Mutating a minibinder against a BolA-like protein

The starting design is a 75-residue minibinder that rests its second and third helices against a eukaryotic BolA-like protein.

Target sequence: MESTGGPVAETIQRKIRTGAEPQHLEIVNESYMHNVPKGSETHFRVVVVSKKFEGMPLIKRHKLIYGLLEEELASGVHALAIEAKTPAQWESSDQTPKTSPACRGGFGK

Starting binder: SLKRLEKIVIRIMRGLMSEEEAREIASQALKEKDLDSYFDDVFIFVRNNNPGVSDKKLRKKVRLMKIFFKLKKAQ

Folding the sequences together gives this model.
């Protein structure tokens, strides 16, 4: 109970767990980096590591995740940055999720 | 060649995606049978990762990439 992730974050977690069956999942609410009200759940970064992505190109991995979260993207989630990797890709990376500096979270990138 | 196409995607999409993402997008585009559908999906990917950039600007960049790949695959 360390984080008090809001209802949108919990819904995102549940839908990704069900639809992508990840071996590793991280969900970070990045709304505070943007000009939005305190407590908003409008900007998220997710790391999804799943065997389902094996043989699947980058764009299809993102499309799968967007499809799982269609309702959230249509209603309150304005931006969803995704890191979608296979376990092999995750293992060969430095396994440090990309932190979102203020300029990366949608401002300068 | 693939390397040249990667450089074209990197140049067109500078500041909108990483070079690693650009290289994979280029590589996959050469394999895709339906480039229109594929680049529609690429547009959605770029728009979602760059919410401060206008749709019109992004559509122009994605269309330019699609033209290069259609010309390449016609050879």
């Amino acid at each position: 109970m360390e984080s008090t992730g809001g209802p949108v974050a919990e819904t995102i977690q549940r839908k990704i767990r069900t639809g992508a069956e990840p071996q590793h999942l991280e969900i970070v609410n990045e709304s505070y980096m943007h000009n939005v009200p305190k407590g908003s759940e409008t900007h998220f970064r997710v790391v999804v590591v799943s065997k389902k992505f094996e043989g699947m190109p980058l764009i299809k991995r993102h499309k799968l995740i967007y499809g799982l979260l269609e309702e959230e993207l249509a209603s309150g989630v304005h931006a969803l940055a995704i890191e979608a990797k296979t376990p092999a890709q995750w293992e060969s990376s430095d396994q440090t999720p990309k932190t979102s500096p203020a300029c990366r979270g949608g401002f300068g990138k | 060649s693939l390397k040249r196409l990667e450089k074209i995607v990197i140049r067109i999409m500078r500041g909108l995606m990483s070079e690693e993402e650009a290289r994979e997008i280029a590589s996959q585009a050469l394999k895709e049978k339906d480039l229109d559908s594929y680049f529609d999906d690429v547009f959605i990917f770029v728009r979602n990762n760059n919410p401060g950039v206008s749709d019109k600007k992004l559509r122009k960049k994605v269309r330019l990439m699609k033209i290069f790949f259609k010309l390449k695959k016609a050879q």

Structures and outcomes alike are computed rather than measured, with changes in binding reflecting how a prediction model rates each variant's interface.

On binder helix 2, E21, E24, I25 and Q28 cover target P57, L58 and I59. Helix 3 meets target I59, H62, K63 and Y66, and binder P51, in the loop beyond, touches target H78 and A79. Each mutant is made from and compared with the parent sequence, meaning the best design so far.

What comes of K7E, which reverses the charge of a binder helix 1 residue that has no steady contact with the target? The mutant ranks about the same and is not kept. The pose shifts, but glutamate finds no lasting partner either, which suggests that this charge matters little to the interface.

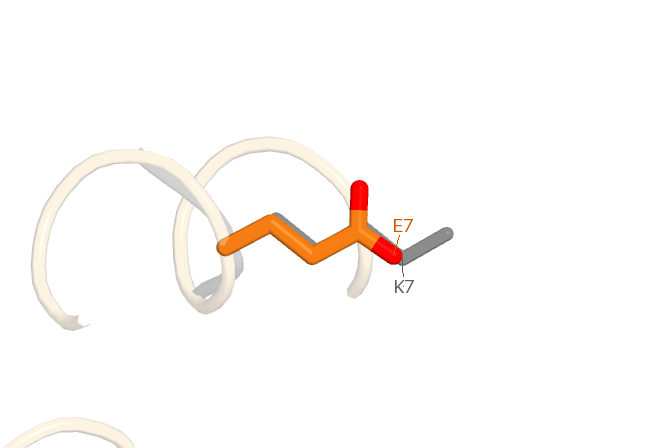
K7E is shown with the old side chain gray and the new one orange; target residues, blue in close-ups, are too distant to appear here. In every panel, a dashed line is a polar contact in that particular model; the discussion ignores those that don't recur across predictions.

What about E24D, where the helix 2 glutamate lies against target L58 and hydrogen-bonds to its backbone? The modelled interaction gets far stronger, and this mutant becomes the parent sequence. Aspartate keeps both contacts, and binder I25 now touches L58 too. Being one carbon shorter, aspartate may draw the helix closer while making the same bond.

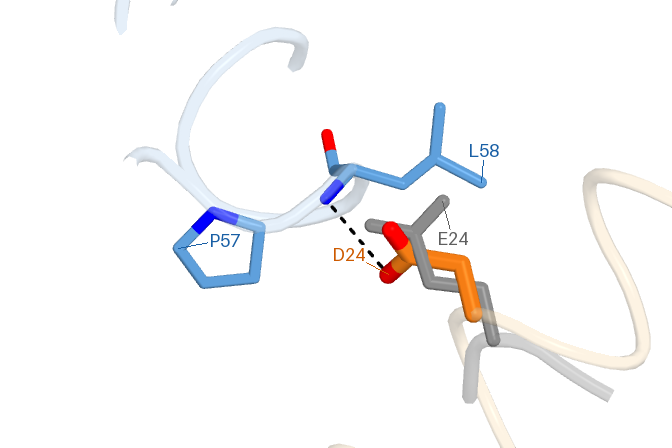
E24D is shown beside target P57 and L58.

How does N49Q fare, given that this helix 3 asparagine touches target A81 and hydrogen-bonds to the backbone of I82? It ranks better and is carried forward. Glutamine makes the same contacts, so they do not explain the gain. Its extra length may let the amide meet the target strand with less strain.

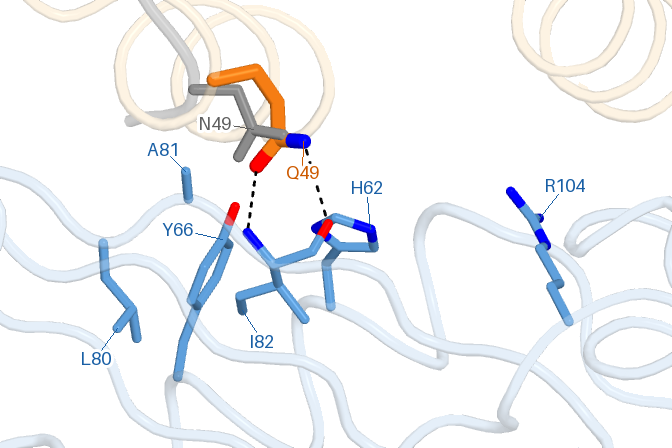
N49Q is shown among target H62, Y66, L80, A81, I82 and R104.

What happens when Q49K puts a positive charge in place of the amide that contacts target A81 and I82? The mutant is predicted to bind far worse, so glutamine stays. Lysine loses both partners and only grazes target L80. An amide can both donate and accept hydrogen bonds, whereas lysine only donates and is costly to remove from water, probably making it a poor partner for this backbone.

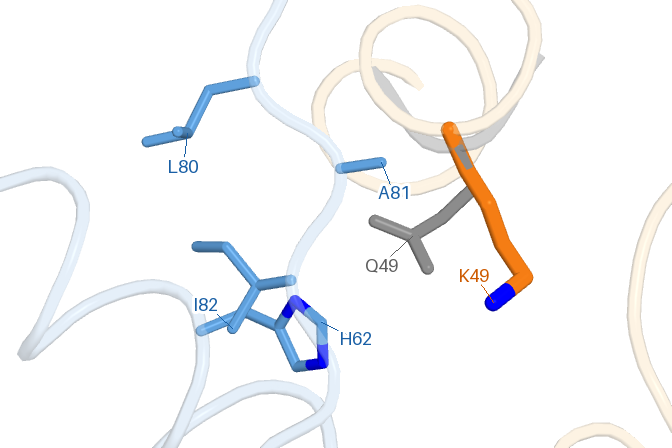
Q49K is shown with target H62, L80, A81 and I82.

And Q49Y, which swaps the glutamine bonded to target I82 for an aromatic ring with a hydroxyl? It ranks far worse and is dropped. Tyrosine touches target A81, I82 and P101 and still bonds to the I82 backbone, but the pose shifts. The bond alone is apparently insufficient, and accommodating the ring may unsettle the rest of the binder.

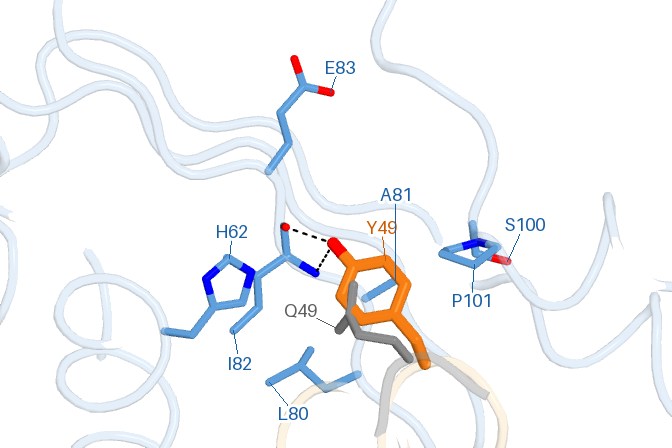
Q49Y appears with target H62, L80, A81, I82, E83, S100 and P101.

What does Q49F do, placing a nonpolar ring where glutamine meets target A81 and I82? The modelled interaction gets much weaker, and the parent sequence stands. Phenylalanine lies against target A81, P101 and R104 in an altered pose. It probably shares tyrosine's problem of bulk, and its side chain cannot make the backbone bond.

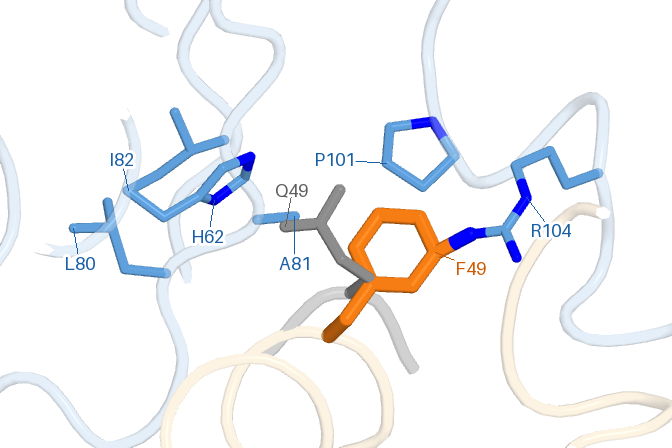
Q49F appears with target H62, L80, A81, I82, P101 and R104.

How does D24Y turn out, replacing the aspartate that touches target L58 and bonds to its backbone? This mutant ranks far worse and is set aside. The binder cannot be placed reliably on the target, so there are no new contacts to interpret. A large ring may simply not fit where a short acid does.

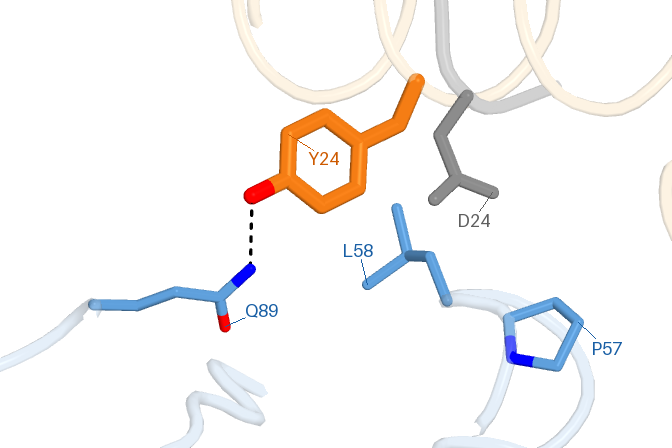
D24Y is shown near target P57, L58 and Q89.

What if Q49L exchanges the glutamine at target A81 and I82 for a nonpolar side chain of similar size? Predicted binding is far worse, and glutamine remains. Leucine makes no consistent contact with the target, suggesting that this site needs a polar tip as well as a suitable size.

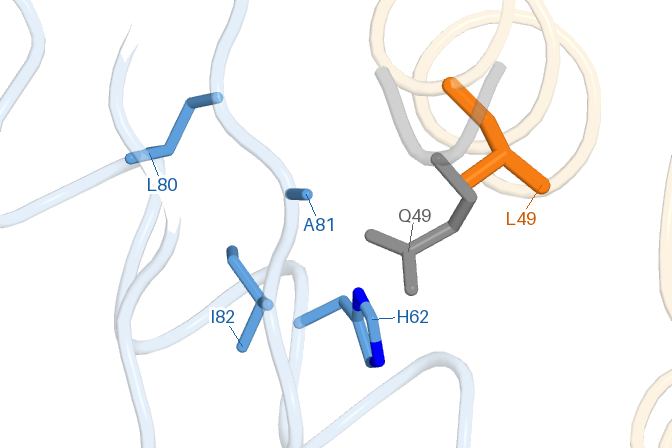
Q49L is shown with target H62, L80, A81 and I82.

What is the effect of I44M, where the helix 3 isoleucine leans on target Y66? The ranking is essentially unchanged, so the parent sequence keeps isoleucine. Methionine touches the same tyrosine, and either hydrophobic side chain seems adequate here.

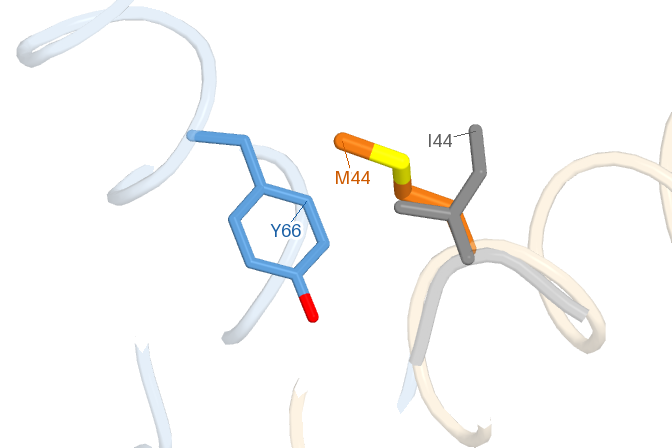
I44M is shown next to target Y66.

How does the binder respond to Q49I, which replaces the glutamine bonded to target I82 with a side chain branched near its base? It is predicted to bind far worse, and the mutation is discarded. Isoleucine merely brushes target Y66. Like leucine, it has no polar group to offer the strand, the likely reason that this attachment disappears.

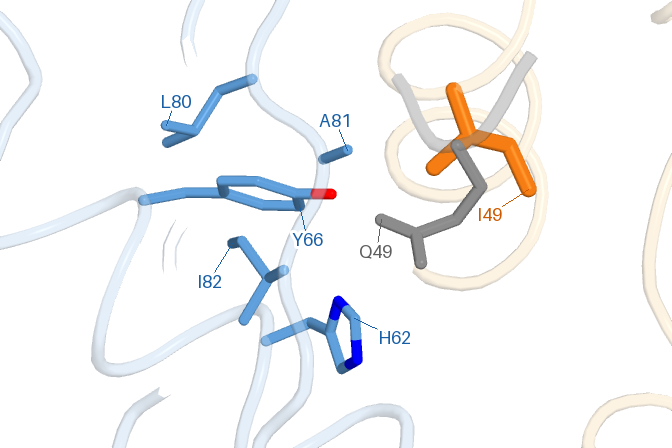
Q49I appears among target H62, Y66, L80, A81 and I82.

What follows from F45M, at the helix 3 phenylalanine that sits against target L58, I59 and H62? The modelled interaction gets stronger, and M45 joins the parent sequence. Methionine keeps those partners, while binder Q49 gains contact with target H62 and binder I44 loses contact with target Y66. A flexible nonpolar chain may follow this surface more closely than a rigid ring, leaving room for Q49 to settle.

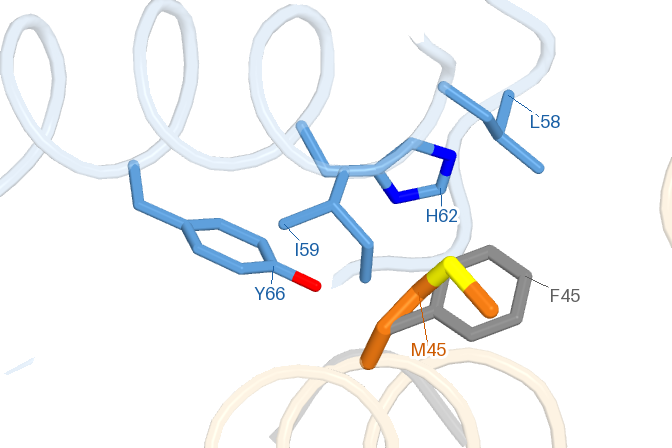
F45M is shown with target L58, I59, H62 and Y66.

What does D24L change, with the aspartate now touching target P57 and L58 and bonding to the L58 backbone? The mutant ranks far worse and is not kept. Leucine still touches L58 but loses P57 and the hydrogen bond. Binder I44 regains target Y66, while binder Q49 parts from target H62. Nonpolar contact alone seems unable to replace the polar anchor.

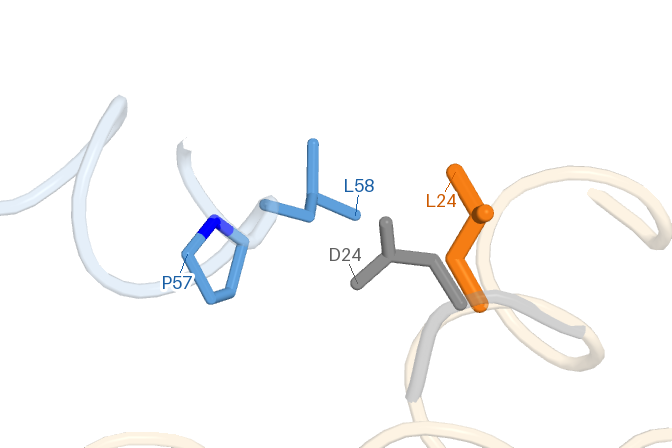
D24L appears beside target P57 and L58.

How about D41Y, where the helix 3 aspartate touches target I59 and forms a salt bridge with K63? The modelled interaction gets far weaker, so aspartate stays. Tyrosine contacts both residues, but the salt bridge is gone. Binder E20 gains a hydrogen bond to target Q89, and binder P51 loses contact with target H43. The missing charge pair is the likeliest cause, though added bulk may contribute.

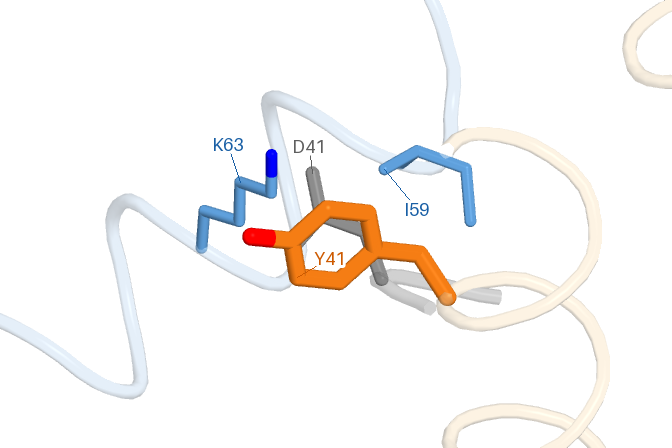
D41Y is shown with target I59 and K63.

What happens with Q28E, which adds a negative charge where a helix 2 glutamine rests on target P57? Predicted binding stays about level, and the mutation is not adopted. Glutamate has nearly the same shape and keeps the contact, which suggests that charge matters little beside this proline.

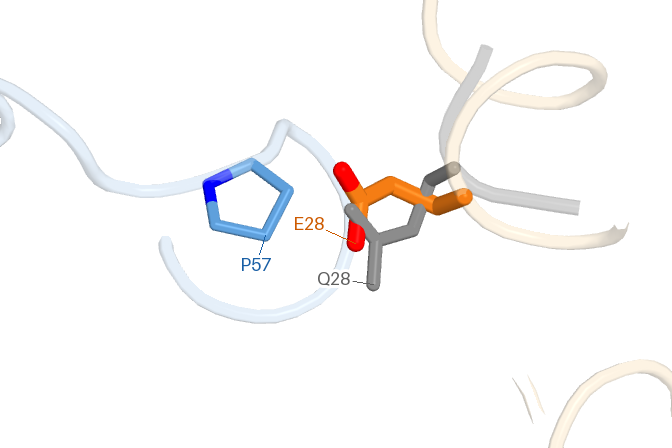
Q28E is shown next to target P57.

How does M45H fare, bringing a polar ring to where methionine meets target L58, I59 and H62? It ranks far worse, and methionine is retained. Histidine touches I59 and H62 and hydrogen-bonds to target H62 and Y66, but loses L58. Binder D41 and Q49 also lose contact with target I59 and H62 respectively, and binder N48 loses its hydrogen bond to Y66. The new bonds seem to come at the expense of nonpolar packing and the neighbors' interactions.

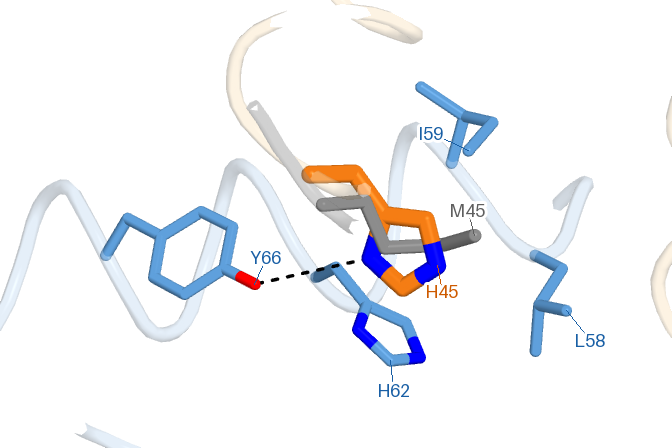
M45H appears with target L58, I59, H62 and Y66.

What comes of D24E, which restores glutamate in place of the aspartate that touches target P57 and bonds to the L58 backbone? The mutant is predicted to bind worse, so aspartate remains. Glutamate only skims L58, without the backbone bond it makes in the starting design. The charge is the same, so length probably explains the difference.

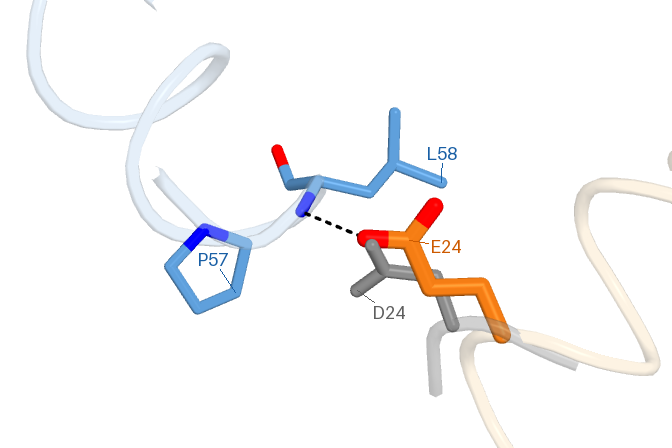
D24E is shown beside target P57 and L58.

The best design overall carries E24D, F45M and N49Q. It ranks far better than the start, and its interface is predicted with confidence.

Final binder: SLKRLEKIVIRIMRGLMSEEEARDIASQALKEKDLDSYFDDVFIMVRNQNPGVSDKKLRKKVRLMKIFFKLKKAQ

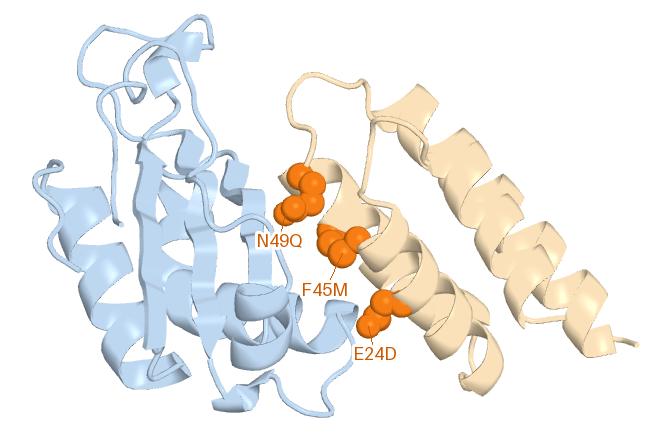
The whole final complex is shown with the target pale blue, the binder pale orange and the side chains that differ from the start as orange spheres.

What does this target want from a binder? The predictions favor a nonpolar center held between polar anchors. Binder I25, Y38, V42 and M45 surround target I59, and at position 45 flexible methionine is preferred to phenylalanine and strongly preferred to histidine. The anchors are a short aspartate at 24 for the target L58 backbone, glutamine at 49 for the target I82 backbone, and aspartate at 41 for target K63.

The predictions argue against aromatic rings at any of these anchors, leucine or the longer glutamate at 24, and lysine, leucine or isoleucine at 49. Binder positions 7, 28 and 44 tolerate the mutations tried there, with no clear benefit.